# Designing a minibinder against an Fe-S oxidoreductase

The target is an Fe-S oxidoreductase from Candidatus Coatesbacteria.

Target sequence: MKRWYSPDGVRFGCQEGCAFCCRGEPGVVNVEKRERARIAAHLGLEEEEFRRRYCRRIGVGAWSLLEHPNGDCVFITPENLCSIYAVRPRQCRTYPFWRNTLASRATWEREGRECPGIGQGKLHTPADIAAYLRGEGDPS

Starting binder: QRLTEEERERLAFRNNRRNEDVEFLKDEERGIVYVRIAPGVKTEEARSILEYLRERYRKIGYELIEEQ

Every structure here is computed rather than measured, so read each binding outcome as a prediction too.

## Step 1: Ile60Leu

Q: How does the binder variant Ile60Leu stack up against the starting design on predicted binding?

A: Roughly level, so the start remains the running best. In the binder's second helix, Ile60 has no lasting target contact, whereas leucine reaches target Pro26. This small nonpolar contact brings no clear advantage.

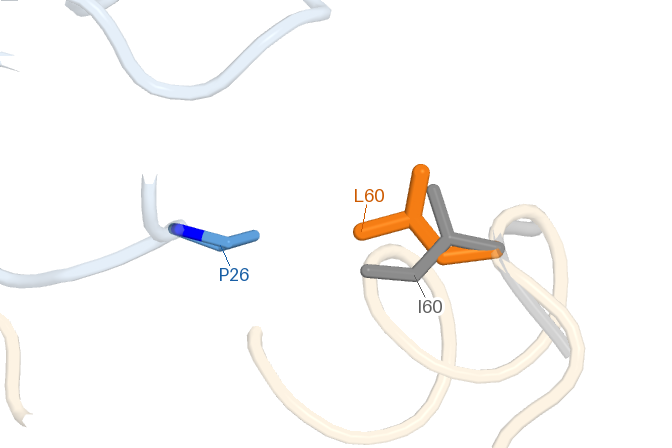
Ile60Leu beside target Pro26, with the old side chain gray, the new one orange and the target blue. These views use one predicted model apiece and draw its polar contacts as dashes; the text goes by what most predictions agree on, which may be fewer bonds.

## Step 2: Asn16Asp

Q: True or false: Asn16Asp changes predicted binding very little.

A: False; modelled binding deteriorates. This binder loop position gains a hydrogen bond to the backbone of target Val28, but binder Asp21 loses one to target Asn30. Drawing a charged group out of water may cost more than the new bond repays.

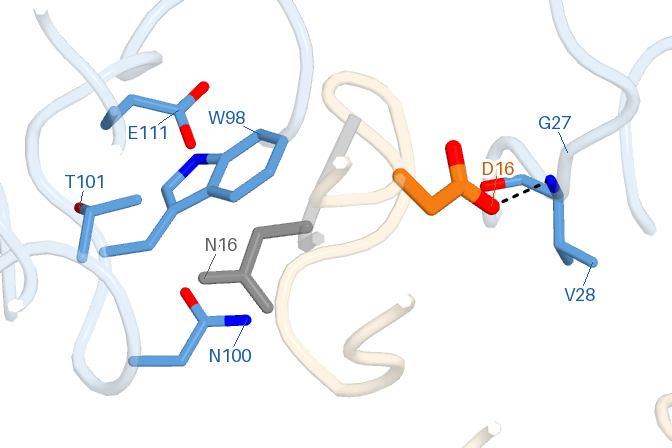
Asn16Asp near target Val28, Trp98 and Glu111.

## Step 3: Asn19Leu + Glu45Arg

Q: Any binding benefit from Asn19Leu + Glu45Arg?

A: None; the pair is a predicted liability. In the binder's loop, leucine still touches target Val28 but cannot make asparagine's hydrogen bond to its backbone. In the second helix, position 45 trades target Ala62 for a hydrogen bond to target Asn30, while binder Glu44 loses its contacts. Either substitution could be responsible.

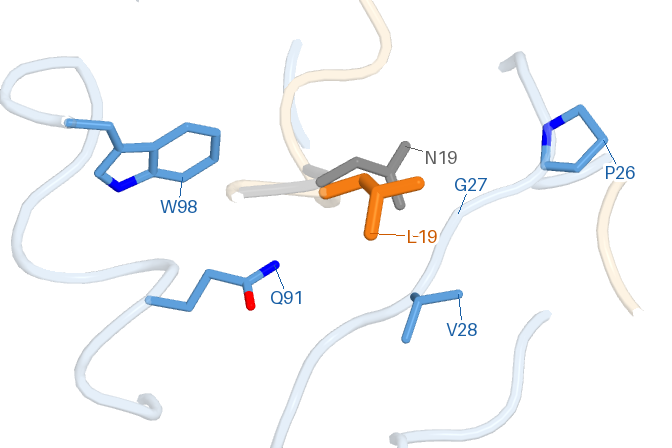
Asn19Leu near target Gly27 and Val28.

## Step 4: Arg14Ala + Phe24Leu

Q: What's the binding outcome of Arg14Ala + Phe24Leu?

A: No meaningful predicted change. Alanine removes the binder loop's salt bridge to target Glu114, while strand position 24 only grazes target Pro26 either way. The binder repositions, and new loop contacts with target Phe20 and Glu25 may offset the losses.

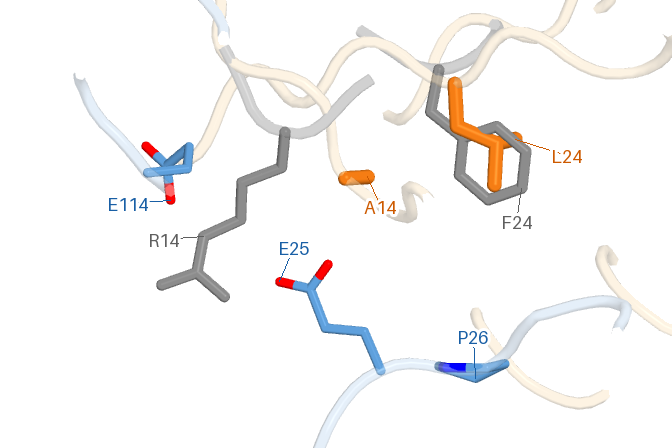
Arg14Ala + Phe24Leu with target Glu25, Pro26 and Glu114.

## Step 5: Arg14Asn

Q: Is Arg14Asn predicted to improve on the running best?

A: No, the two are roughly equal. Asparagine gives up the salt bridge to target Glu114 and finds no stable replacement, suggesting that this charge pair contributes little.

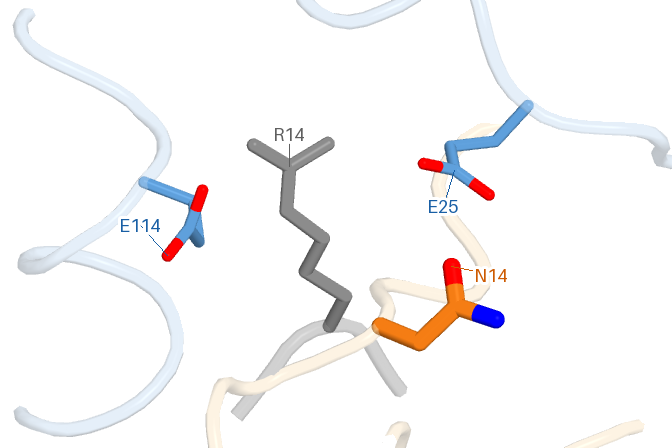
Arg14Asn with target Glu25 and Glu114.

## Step 6: Arg14Tyr

Q: Is modelled binding better after Arg14Tyr, or not?

A: Not better; essentially unchanged. Tyrosine rests against target Arg110 instead of Glu114. Binder position 14 appears to accept very different side chains.

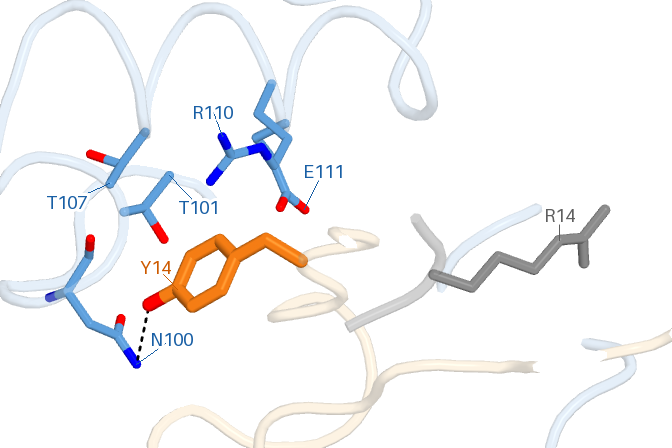
Arg14Tyr near target Arg110 and Glu111, with the old binder overlaid on the new pose.

## Step 7: Glu5Pro + Tyr57Trp

Q: How does Glu5Pro + Tyr57Trp compare with the running best?

A: About level in predicted binding. Position 5, in the binder's first helix, stays out of steady contact. In the second helix, tryptophan lies against target Glu25 and Pro26, exchanging tyrosine's hydrogen bond to Glu25 for one to the Pro26 backbone, perhaps an even trade.

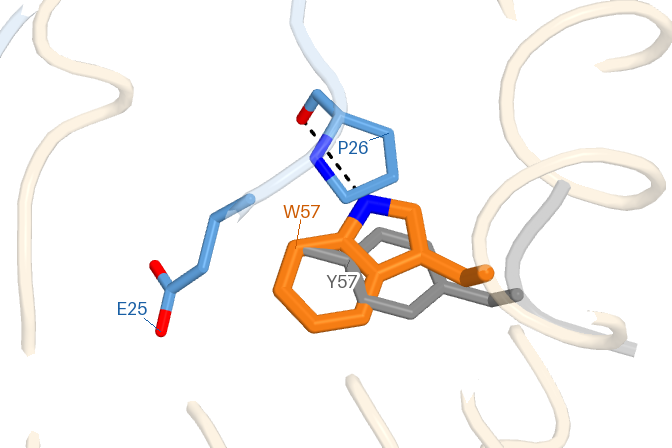
Tyr57Trp beside target Glu25 and Pro26.

## Step 8: Arg14Leu + Glu20Tyr

Q: True or false: Arg14Leu + Glu20Tyr hardly alters binding.

A: False; predicted binding weakens. Both loop substitutions remove salt bridges, to target Glu114 and Arg90 respectively, although tyrosine still hydrogen-bonds to Arg90. Given the tolerance at binder position 14, losing Glu20's charge is the likelier cause, though it is not tested alone.

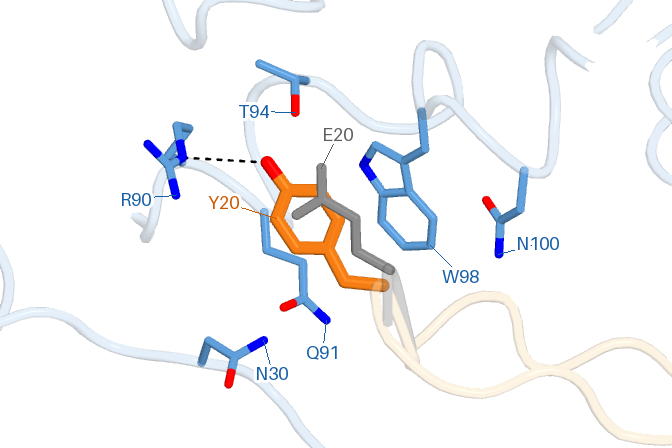
Glu20Tyr with target Arg90, Gln91 and Trp98.

## Step 9: Phe13Tyr + Tyr52Glu

Q: Does Phe13Tyr + Tyr52Glu bring any benefit?

A: None. Predicted binding is far worse, and the binder cannot be placed reliably. Beforehand, its loop residue Phe13 touches target Arg113 and Glu114, while its helical Tyr52 leans on target Arg56 and hydrogen-bonds to target Glu67. Glutamate removes that ring and might repel Glu67.

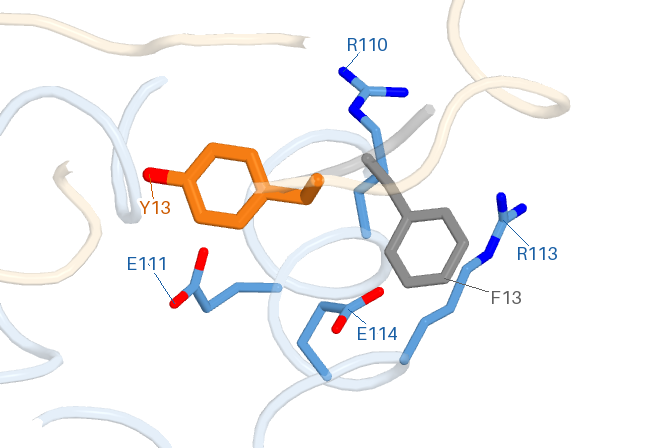
Phe13Tyr near target Arg113 and Glu114.

## Step 10: Glu9Asp + Phe13Tyr

Q: What happens to binding with Glu9Asp + Phe13Tyr?

A: No meaningful shift is predicted. The binder moves, but Asp9 in its first helix keeps the salt bridge to target Arg110, and its Tyr13 still touches target Glu114. Tolerance of Tyr13 here points toward Tyr52Glu as the trouble in step 9.

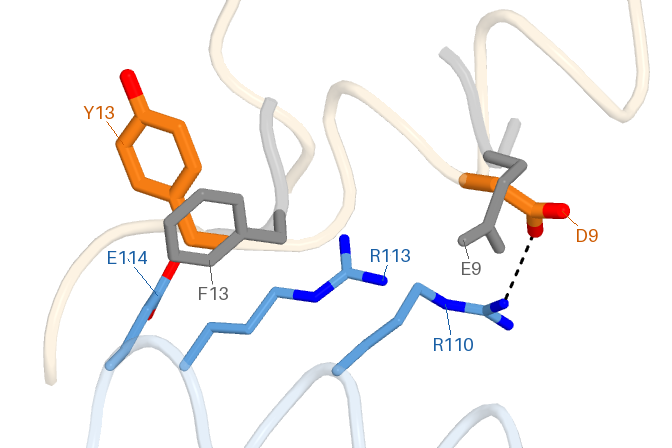
Glu9Asp + Phe13Tyr with target Arg110, Arg113 and Glu114.

## Step 11: Asn15Gln + Arg56Met

Q: Would you expect Asn15Gln + Arg56Met to improve on the running best?

A: Yes, it is a predicted improvement and becomes the running best. Binder Asn15 only brushes target Glu111, whereas the longer glutamine reaches from the loop to target Trp98. In the second helix, methionine keeps arginine's contact with target Pro26 and Pro69 but sheds its backbone hydrogen bonds and its salt bridge to target Glu67. A nonpolar chain may suit those proline rings, but the pose also changes, and neither substitution can be credited alone.

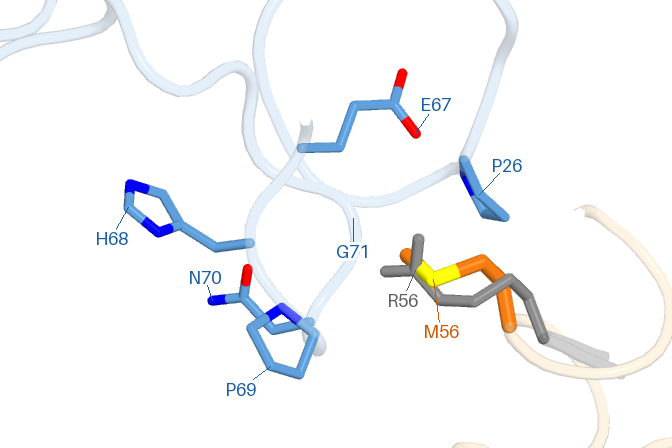
Arg56Met with target Pro26, Glu67 and Pro69.

## Step 12: Gln15Lys + Tyr57Leu

Q: Is predicted binding better after Gln15Lys + Tyr57Leu, or not?

A: It's worse. Lysine leaves target Trp98 for a hydrogen bond to the backbone of target Asn100. Leucine retains target Pro26 but, lacking tyrosine's ring and hydroxyl, loses target Glu25. Either loss might matter.

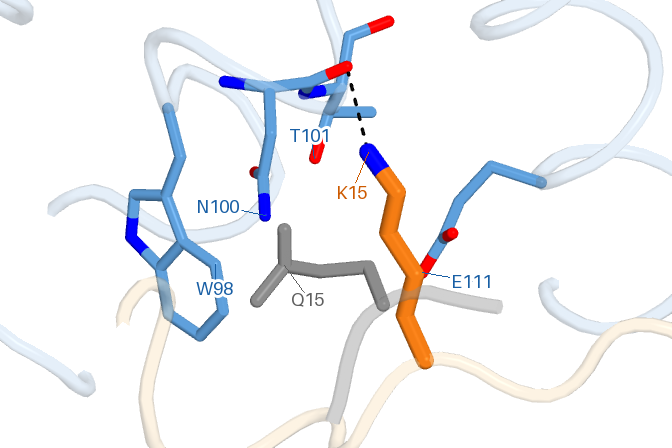
Gln15Lys near target Trp98 and Asn100.

## Step 13: Glu44Met

Q: Where does Glu44Met stand against the running best?

A: Behind it in modelled binding. From the binder's second helix, Glu44 touches target Gly59 and hydrogen-bonds to the backbone of target Val60. Methionine holds neither, suggesting that this spot favors a good hydrogen-bond acceptor.

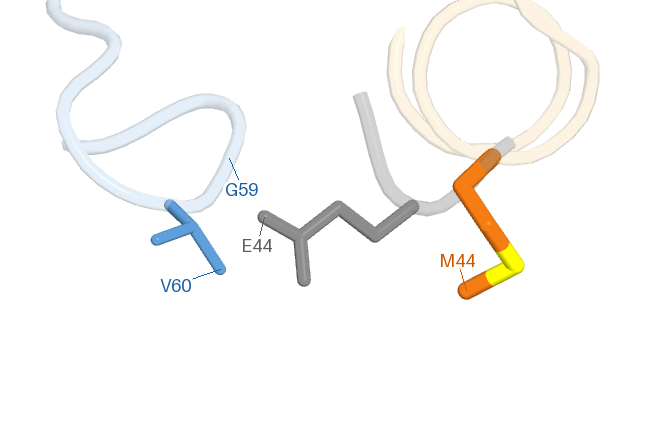
Glu44Met beside target Gly59 and Val60.

## Step 14: Arg17Met + Lys26Glu

Q: True or false: Arg17Met + Lys26Glu makes little difference.

A: False; predicted binding falls sharply, leaving no trustworthy pose. Binder Arg17, in the loop, hydrogen-bonds to the backbones of target Phe20 and Arg23, which methionine's side chain cannot reproduce. On the binder's strand, Lys26 pairs with target Glu25, so glutamate could turn attraction into repulsion. Both may contribute.

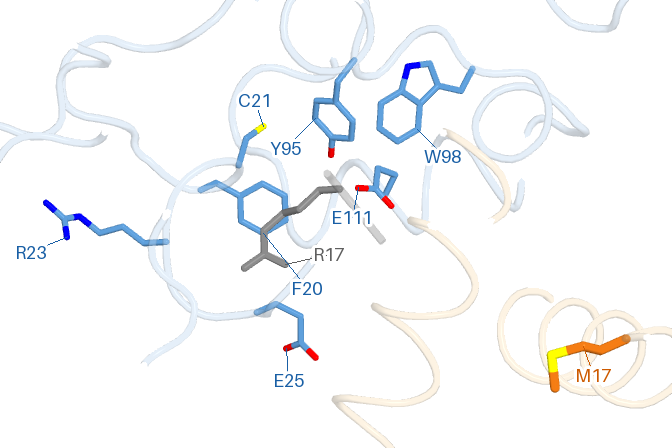
Arg17Met overlaid on the earlier pose, near target Phe20, Arg23 and Tyr95.

## Step 15: Arg18Lys

Q: Any binding benefit from Arg18Lys?

A: Yes, a predicted benefit, and this variant becomes the running best. In the binder's loop, lysine preserves the salt bridge to target Glu67 and hydrogen bonds to the backbones of target Glu25 and Gly71. It drops target Cys21 and picks up target Gly27. Its smaller charged tip may fit more comfortably, though the contacts do not clearly explain the gain.

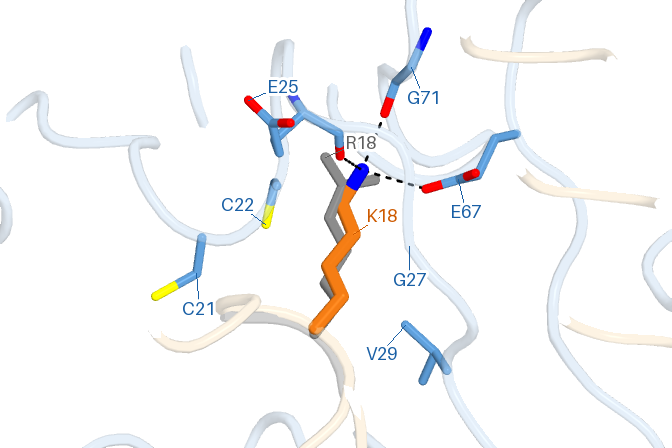
Arg18Lys among target Glu25, Gly27, Glu67 and Gly71.

## Step 16: Arg17Ile

Q: What's the binding outcome of Arg17Ile?

A: A large predicted reduction, with no dependable placement of the binder. Besides bonding to the target backbone, arginine lies against target Phe20, Cys21, Glu25 and Tyr95. Isoleucine lacks its reach, charge and side-chain donors, which probably make it an anchor.

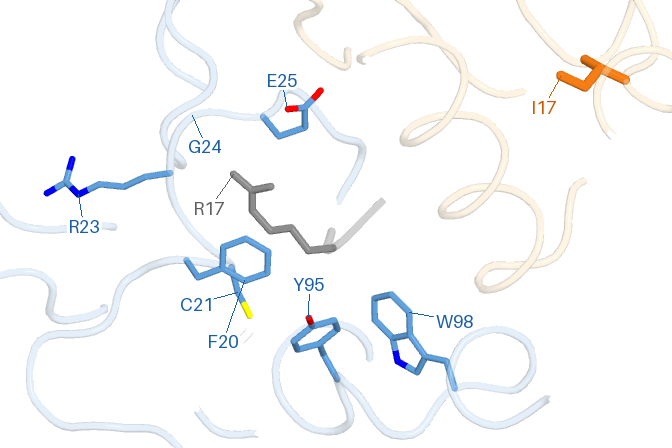
Arg17Ile overlaid on the earlier pose, near target Phe20, Glu25 and Tyr95.

## Step 17: Glu45Val + Leu53Val

Q: Is Glu45Val + Leu53Val a predicted improvement on the running best?

A: No, a large step backward. In the binder's second helix, position 45 moves from target Ala62 to Ile58, and position 53 loses target Pro26 and Gly27. The shorter Val53 may leave a gap, and valines generally suit helices poorly, but these effects are not separated.

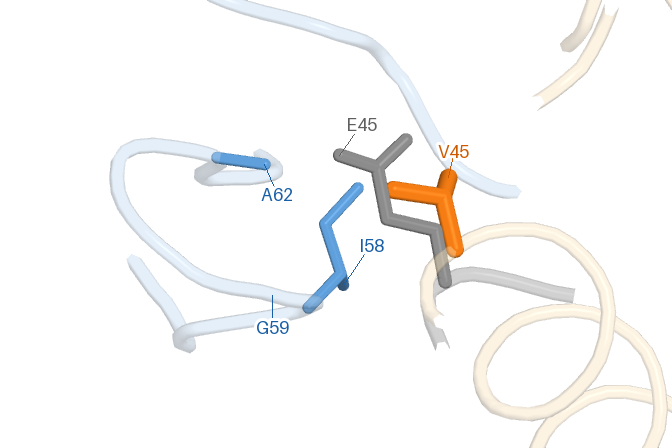
Glu45Val with target Ile58, Gly59 and Ala62.

## Step 18: Lys18Arg + Leu53Tyr

Q: Is binding better after Lys18Arg + Leu53Tyr, or not?

A: It is predicted to be far worse, and the pose becomes uncertain. Restoring binder Arg18 undoes step 15, but earlier designs dock with that arginine. Suspicion therefore falls mainly on tyrosine, which may be too bulky for leucine's place against target Pro26 and Gly27.

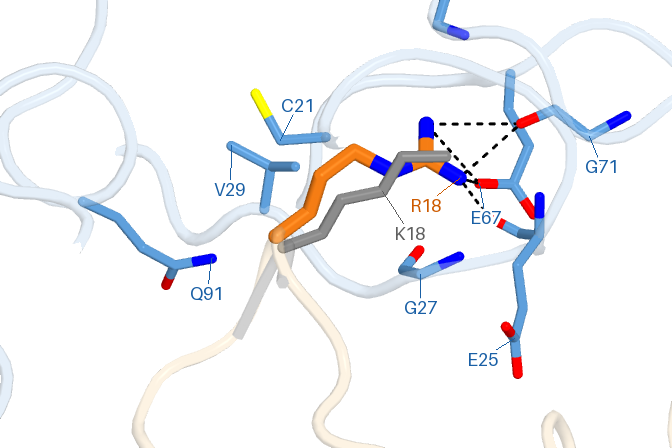
Lys18Arg near target Cys21, Glu67 and Gly71.

## What this target wants

The overall best carries Asn15Gln + Arg18Lys + Arg56Met and is predicted to bind far better than the start.

Final binder: QRLTEEERERLAFRQNRKNEDVEFLKDEERGIVYVRIAPGVKTEEARSILEYLREMYRKIGYELIEEQ

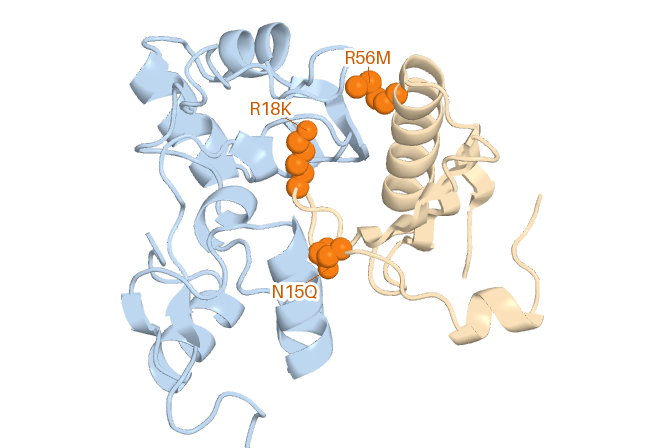
The final complex, with the target pale blue, the binder pale orange and the substituted side chains as orange spheres.

In the binder's loop, the predictions favor Arg17 to hydrogen-bond with the target backbone and lysine over arginine at 18, facing target Glu67. Paired substitutions more tentatively support Gln15 against target Trp98, Asn19 bonding to target Val28 and an acidic Glu20 opposite target Arg90. Binder position 14 is permissive.

Along the binder's second helix, they favor an acceptor such as Glu44 and, again from paired changes, aromatic rings at 52 and 57, with medium-sized nonpolar Leu53 and Met56 around target Pro26.

They disfavor aspartate at binder position 16, nonpolar replacements at 17 or 44, and probably a smaller or bulkier residue at 53. Acids at 26 or 52, facing the target's glutamates, also look best avoided.